User: Which surface of the target, a DUF5069 domain-containing protein, does this nanobody cover?

Target: MDLTKTYPRSVHDKVHGLVQIGRAIDKGYALAFGNIGEYNYDCPMDQAVFGFLGIDHEKLLERIKHAKSVAEVEAYVSEEFISKKSGAEIEQWNQQWLSHSPEGESLKYFVGLRDQVAPDRTDVTTWADLLDLDEKRTVPKREAAKV

Starting nanobody: QVQLQESGGGLVAAGGSLRLSCAASGNIRNILGMGWYRQAPGKERELVASITSLGFTSYADSVKGRFTISRDNAKNTVYLAMASLKPEDTAVYYCAAATKPPFPDRKPTEELFKYWGQGTQVTVSS

Predicted structure:
């Protein structure tokens, strides 16, 4: 996977029902094969989902280096980590994560990024939606100021 | 107008340590990140480390685990703690301040940085 020419999966995309982790796996796969570009593996967003699952990012990267495909990594992560969470735990984590909005000092930072990408989309208030805008994905019109 | 003043460079033996400082002054309200770049003779300038106003850090692969960037907001100062120094770390180190934010899962690009210091020489002897 060459992240200089394409994007990792959206934050919204699911692996075994869990958001964010597919994006983290794509970046890890790109890092292992020398084409991650300007993306960061184990960024703060990846750290959040790794913490939820109990994944050590270095051990996961080591497993990725020996995988034959991204699908093999997903199977490993699903069987060893995600399946040990209840459906209710996963759904609650997904909802909290996908609604994660900046407050205070981080709001100024967020608005600065949004102004670069889509200044007319003031309805976009979450990190997950902002990354989709930057990566040219369709983001539905949202209701204003849901924090 | 933002002014960046670097300090802490010098000559150090291989395996040694240095701490660079960069104090920012002037109209700093629009600064969203700060970082360190370096340029060795005959090479392109490269990012060494950066820290955003939200505390997100990035490092070049060549310095990860040896260098640490940190920020003192009260002093508007950014530090680069350099340990286990190698001769290939020899370069002019530049402090830079960004007026545009990088995305949280991206390394910043040089175009985000509007203000630059004069540079401080770091020389690592073998």
């Amino acid at each position: 996977m060459d992240l200089t020419k394409t994007y990792p999966r959206s934050v919204h995309d699911k692996v075994h029902g869990l958001v964010q982790i597919g994006r983290a796996i794509d970046k890890g796969y790109a890092l292992a094969f020398g084409n991650i570009g300007e993306y960061n593996y184990d960024c703060p967003m990846d750290q959040a989902v790794f913490g939820f699952l109990g994944i050590d990012h270095e051990k996961l990267l080591e497993r990725i280096k020996h995988a034959k495909s991204v699908a093999e990594v997903e199977a490993y992560v699903s069987e060893e980590f995600i399946s040990k969470k209840s459906g209710a735990e996963i759904e609650q984590w997904n909802q909290q994560w996908l609604s994660h909005s900046p407050e205070g000092e981080s709001l100024k930072y967020f608005v600065g990024l949004r102004d670069q990408v889509a200044p007319d989309r003031t309805d976009v208030t979450t990190w997950a939606d902002l990354l989709d805008l930057d990566e040219k994905r369709t983001v539905p019109k949202r209701e204003a100021a849901k924090v | 107008q933002v002014q960046l003043q670097e300090s802490g460079g010098g000559l150090v033996a291989a395996g040694g340590s240095l701490r660079l400082s960069c104090a920012a002054s002037g109209n700093i309200r629009n600064i969203l990140g700060m970082g360190w770049y370096r340029q060795a003779p005959g090479k392109e300038r490269e990012l060494v480390a950066s820290i955003t106003s939200l505390g997100f850090t990035s490092y070049a692969d060549s310095v990860k685990g040896r260098f640490t960037i940190s920020r003192d907001n009260a002093k508007n100062t950014v530090y680069l703690a350099m340990a286990s120094l190698k001769p290939e770390d020899t370069a002019v180190y530049y402090c830079a301040a960004a007026t545009k934010p990088p995305f949280p899962d991206r390394k910043p690009t040089e175009e985000l940085f509007k203000y630059w210091g004069q540079g401080t020489q770091v020389t690592v002897s073998s």

Advisor: It covers several helices and a neighbouring loop, mainly through CDR2 and CDR3. Both the structures and the effects described here are computed predictions for the interface, not measurements. Numbering is sequential along each chain. Substitutions are always in the binder, and the residues they contact belong to the target.

User: What do F103I and D105L do?

Advisor: In CDR3, Phe103 fills a largely hydrophobic patch of Leu113, Val117, Leu130, Leu131 and Asp134, while Asp105 forms salt bridges with Arg23 and Lys27. Computed binding goes down sharply. No reliable pose emerges, perhaps because an aromatic ring and a charge vanish together.

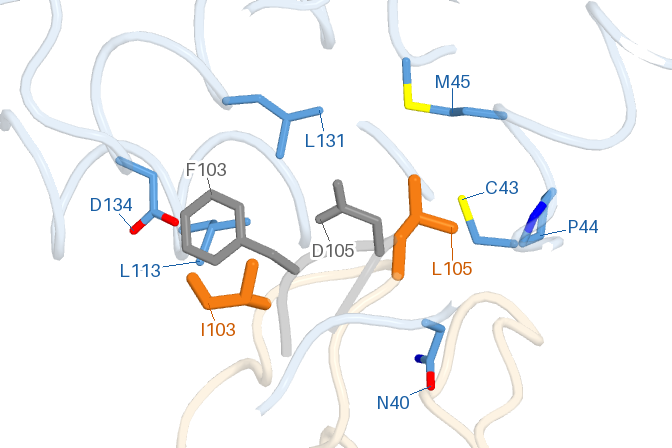
F103I and D105L near target Asn40, Leu113 and Leu131, with old side chains gray, new ones orange and target residues blue. In every panel, a dashed line is a polar contact in that particular model; the text goes by what most predictions agree on, which may be fewer bonds.

User: How about S53H with P102L?

Advisor: Ser53 in CDR2 grazes Tyr109, and the Pro102 backbone hydrogen-bonds to it. Computed binding holds level, so neither substitution is kept. His53 only brushes Glu105, and Leu102 preserves the bond, which needs no particular side chain.

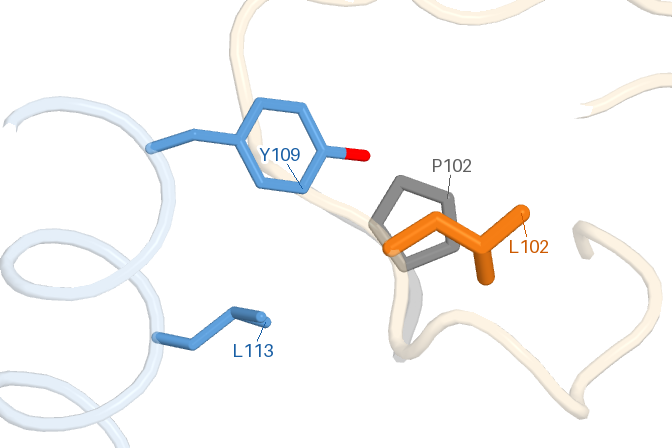
P102L beside target Tyr109 and Leu113.

User: And R29V with F56Y?

Advisor: Arg29 in CDR1 has no steady partner, and Phe56 in CDR2 rests on Pro44. Predicted binding is essentially unchanged, and the parent sequence stays. Val29 skims Lys108, while Tyr56 offers Pro44 a similar ring.

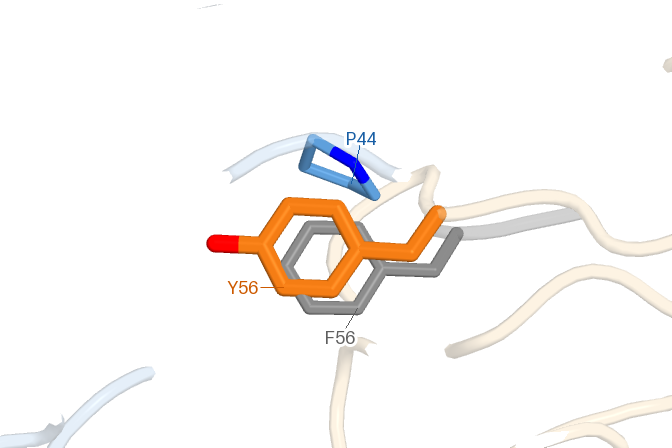
F56Y beside target Pro44.

User: What happens with L32F and K114D?

Advisor: Leu32 in CDR1 grazes Tyr109, and Lys114 in CDR3 makes no lasting contact. This step is predicted to strengthen binding and becomes the parent sequence. Phe32 lies against Lys108 and Tyr109, binder Arg29 gains a backbone hydrogen bond to Lys108, and binder Lys100 reaches Gln116. Asp114 finds no partner, so the larger ring is the likelier cause, though it is not tested alone.

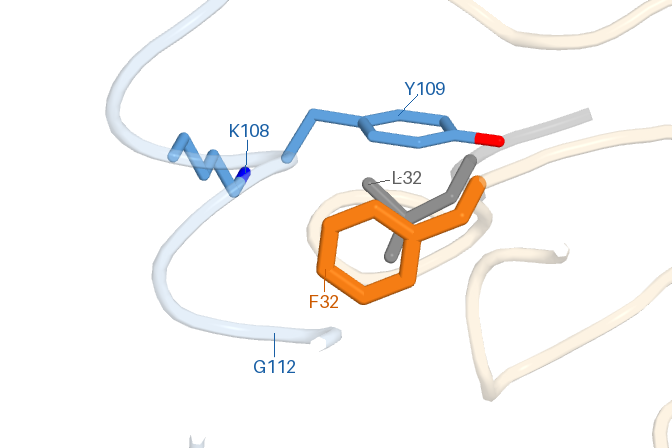
L32F beside target Lys108, Tyr109 and Gly112.

User: What about F32L with P101D?

Advisor: Phe32 covers Lys108 and Tyr109. Pro101 sits on Tyr109, Gly112 and Leu113, with a backbone hydrogen bond to Gln116. The pair underperforms in silico and is dropped. Leu32 loses its contacts and Asp101 keeps only Tyr109, suggesting that a carboxylate suits this nonpolar stretch poorly.

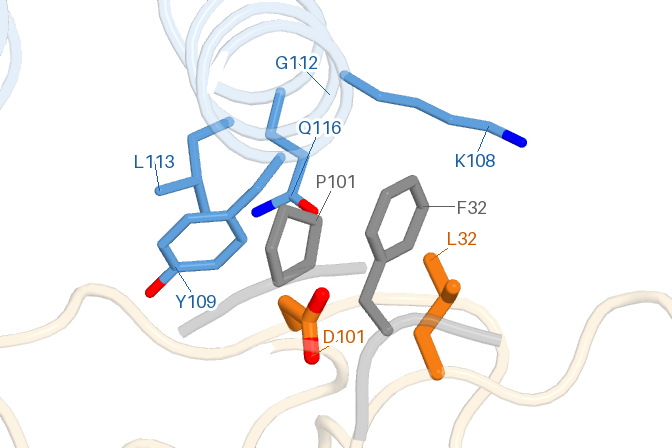
F32L and P101D near target Lys108, Tyr109 and Leu113.

User: How do L54I and R106N fare?

Advisor: Leu54 in CDR2 touches Glu105, Ser106 and Tyr109. Arg106 lies along Glu38 and Tyr39 and forms salt bridges with Asp134 and Glu135. Computed binding goes down, so the parent sequence stands. Ile54 loses Glu105, and neutral Asn106 retains only Glu38. The missing salt bridges plausibly contribute.

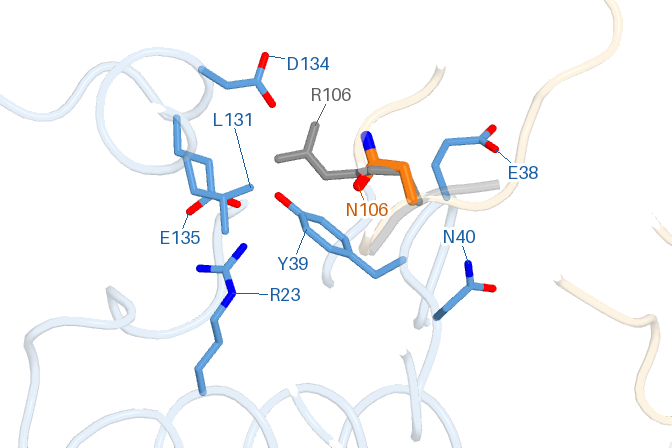
R106N near target Glu38, Asp134 and Glu135.

User: And L54T with K100R?

Advisor: Leu54 spans Glu105, Ser106 and Tyr109, while Lys100 leans on Gln116. The step is predicted to impair binding severely and is discarded. Arg100 keeps its contact, Thr54 loses Glu105, and binder Ser58 loses a hydrogen bond to Asn40. These modest changes do not explain so large a fall.

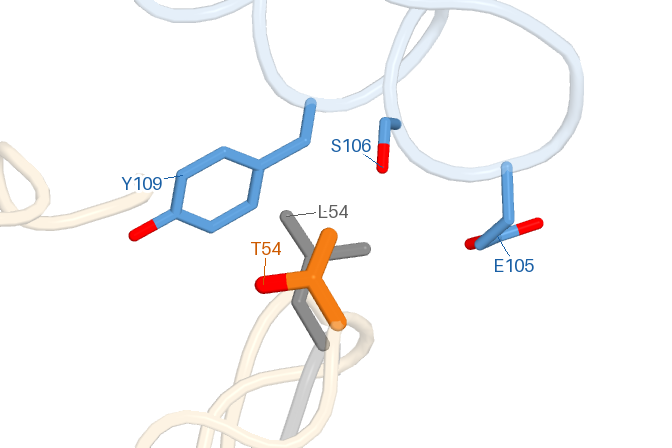
L54T beside target Glu105, Ser106 and Tyr109.

User: What comes of S53G and F103V?

Advisor: Ser53 skims Tyr109, and Phe103 occupies the hydrophobic patch. This variant underperforms the parent sequence in silico and is set aside. Gly53 still skims Tyr109, but Val103 reaches only Leu113, probably being too small to span the patch.

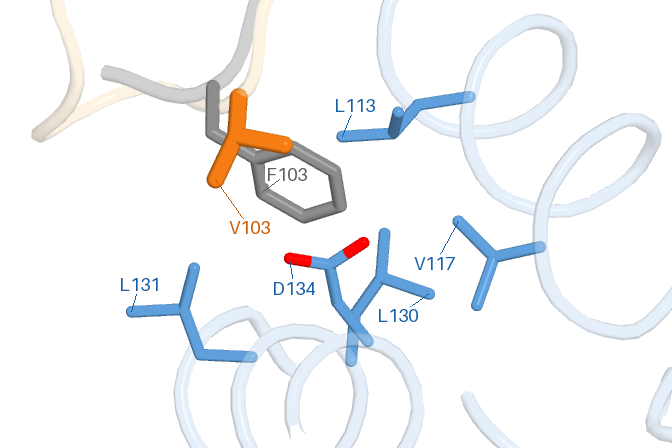
F103V near target Leu113, Val117 and Leu131.

User: What about F103I with R106S?

Advisor: Phe103 covers that same patch, and Arg106 pairs with Asp134 and Glu135. Computed binding goes down steeply, and neither is kept. The model yields no dependable pose, possibly because packing and charge pairing suffer at once.

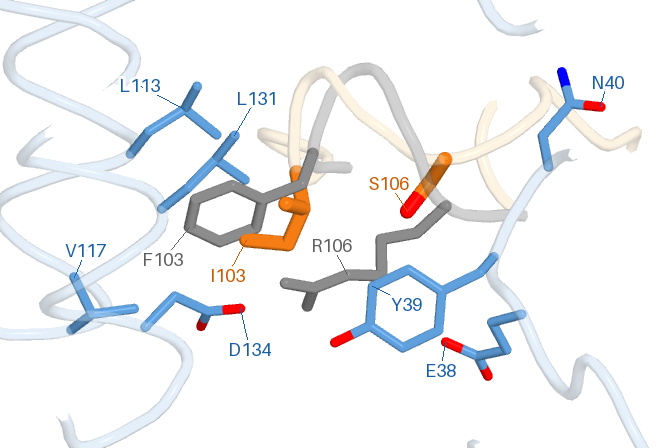
F103I and R106S near target Glu38, Leu113 and Asp134.

User: How about P101M and F103K?

Advisor: Pro101 and Phe103 both touch Leu113, with Pro101 also bonding to Gln116. The pair is predicted to weaken binding greatly and is rejected. Met101 keeps most of the packing but loses that bond. Lys103 forms a salt bridge with Asp134 yet abandons the hydrophobic residues, apparently a poor trade.

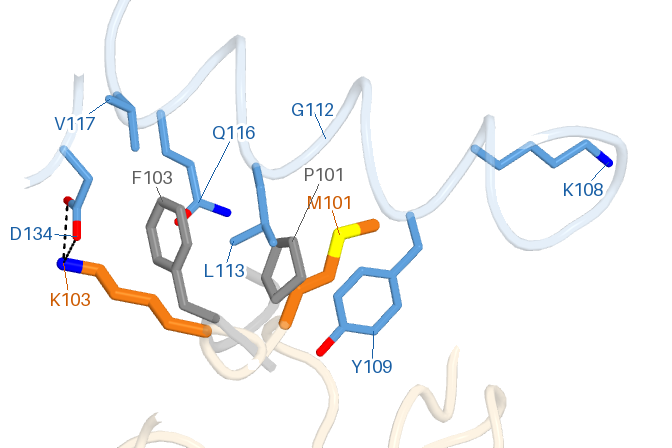
P101M and F103K near target Leu113, Gln116 and Asp134.

User: And L54A with F56W?

Advisor: Leu54 meets Glu105, Ser106 and Tyr109, and Phe56 meets Pro44. Computed binding goes down, leaving the parent sequence in place. Trp56 adds Tyr109 and Trp127, but Ala54 holds only Tyr109, and binder contacts with Gln116 are lost. The larger ring does not seem to compensate.

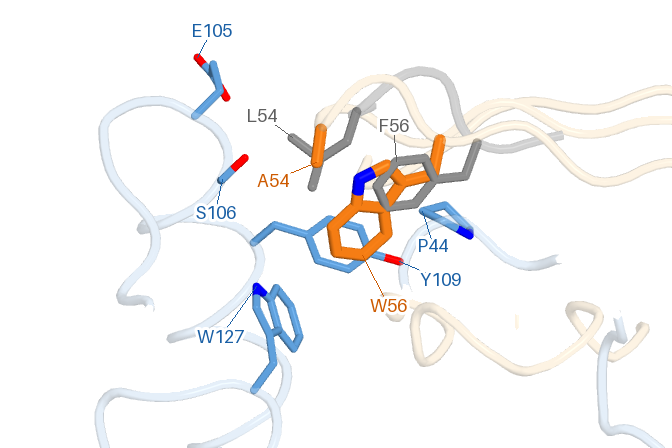
L54A and F56W near target Pro44, Tyr109 and Trp127.

User: What do F32L and R106H do?

Advisor: Phe32 rests on Lys108 and Tyr109, and Arg106 bridges to Asp134 and Glu135. In silico the step underperforms badly and is not kept. Leu32 merely grazes Tyr109. His106 stays on Glu38 and Tyr39 without salt bridges, probably because histidine is shorter and mostly uncharged.

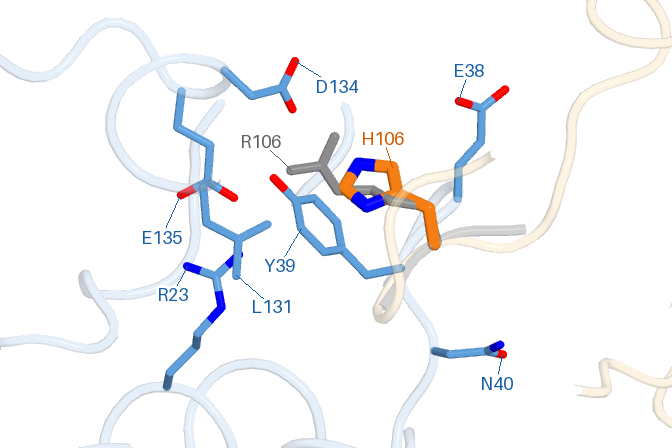
R106H near target Tyr39, Asp134 and Glu135.

User: What about P102F with R106W?

Advisor: Pro102 bonds to Tyr109 through its backbone, and Arg106 pairs with Asp134 and Glu135. These substitutions are predicted to impair binding heavily, so both are dropped. Phe102 keeps the bond, while Trp106 touches Glu38 and Tyr39 but forms no salt bridges. Binder Asp105 also ends up near the like-charged target Asp46. Bulk appears unable to replace charge.

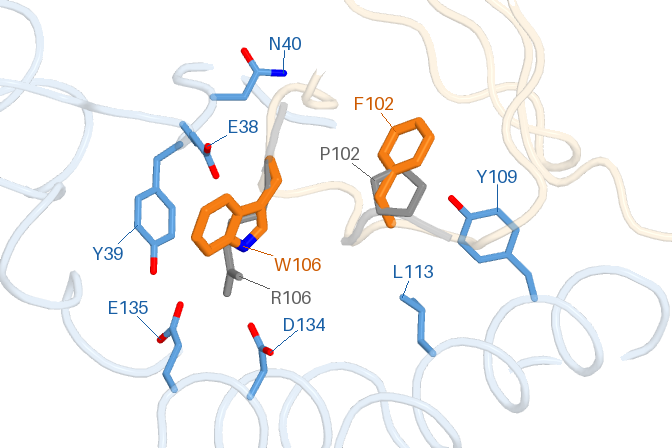
P102F and R106W near target Tyr39, Tyr109 and Asp134.

User: How do L54R and F103L fare?

Advisor: Leu54 lies on Glu105, Ser106 and Tyr109, and Phe103 fills the hydrophobic patch. Computed binding goes far down, and the parent sequence remains. Arg54 hydrogen-bonds to Ser106 but loses Glu105, Leu103 misses Val117, and binder Thr52 leaves Tyr109. Looser packing may be responsible, though much of it survives.

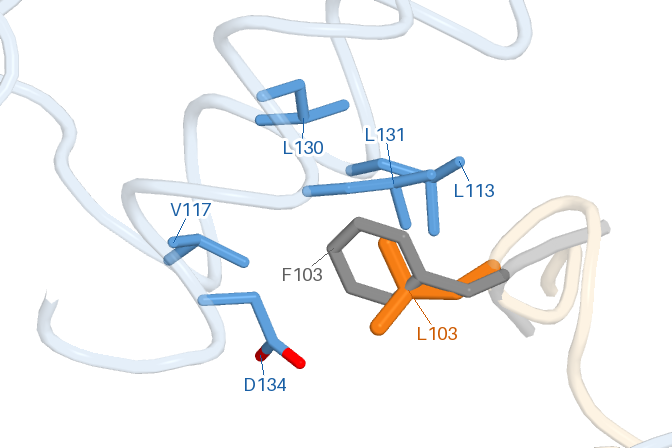
F103L near target Leu113, Val117 and Leu130.

User: And P102V with R106K?

Advisor: Pro102 has its backbone bond to Tyr109. Arg106 pairs with Asp134 and Glu135 but also sits near the positive target Arg23. The step is predicted to improve binding and becomes the parent sequence. Val102 keeps the bond. Lys106 retains Glu38, Tyr39 and the Asp134 salt bridge, gives up Glu135 and no longer crowds Arg23. Reduced repulsion may help, but the two effects cannot be separated.

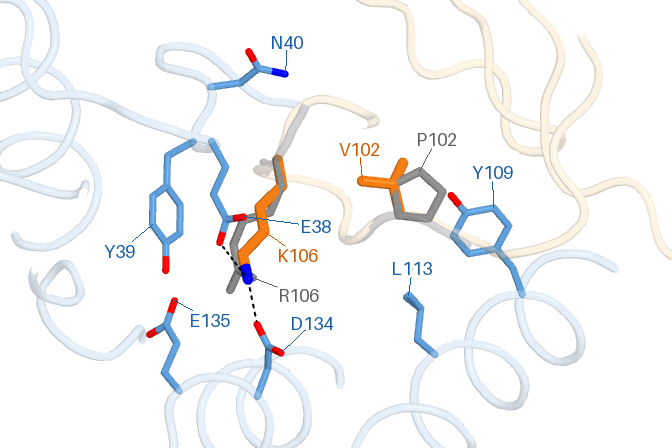
P102V and R106K near target Tyr39, Tyr109 and Asp134.

User: What happens with F103D and D105M?

Advisor: Phe103 sits in the hydrophobic patch, and Asp105 pairs with Arg23 and Lys27. The variant is predicted to weaken binding drastically and is discarded. No credible pose forms, likely because a charge faces nonpolar residues while the basic ones lose their partner.

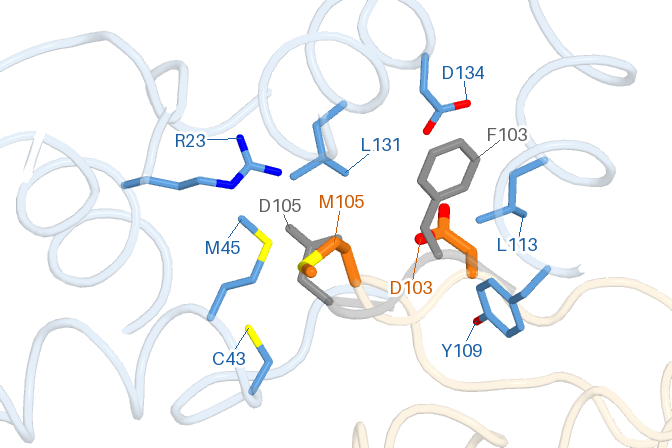
F103D and D105M near target Arg23, Leu113 and Leu131.

User: Which design is best overall?

Advisor: The one carrying L32F, P102V, R106K and K114D. It far outperforms the start in silico, with moderate confidence in the predicted interface.

Final nanobody: QVQLQESGGGLVAAGGSLRLSCAASGNIRNIFGMGWYRQAPGKERELVASITSLGFTSYADSVKGRFTISRDNAKNTVYLAMASLKPEDTAVYYCAAATKPVFPDKKPTEELFDYWGQGTQVTVSS

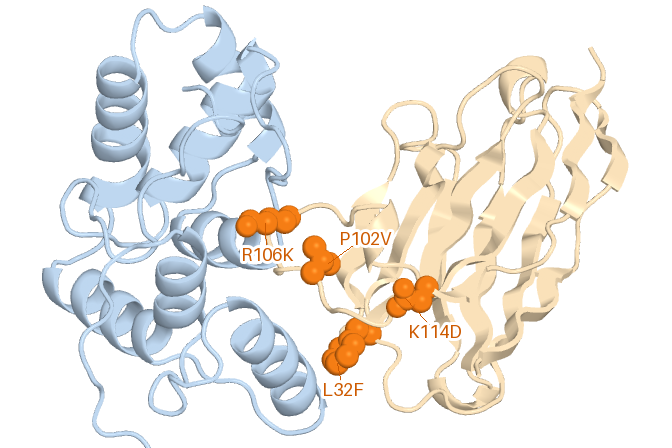
The final complex, with the target pale blue, the binder pale orange and side chains that differ from the start as orange spheres.

User: What does this target want from a binder?

Advisor: Substitutions come in pairs, so single-position lessons are inferences. In CDR3, the predictions favor phenylalanine at 103 for the patch around target Leu113, aspartate at 105 for target Arg23 and Lys27, and a positive side chain at 106, with lysine in the best design, for target Asp134. Around target Tyr109, they favor Phe32, Leu54 and Pro101 in the binder. Binder positions 53 and 102 look more tolerant, as does a swap to tyrosine at 56. They argue against shrinking or charging 103, neutralizing 105 or 106, and replacing Leu54 or Pro101.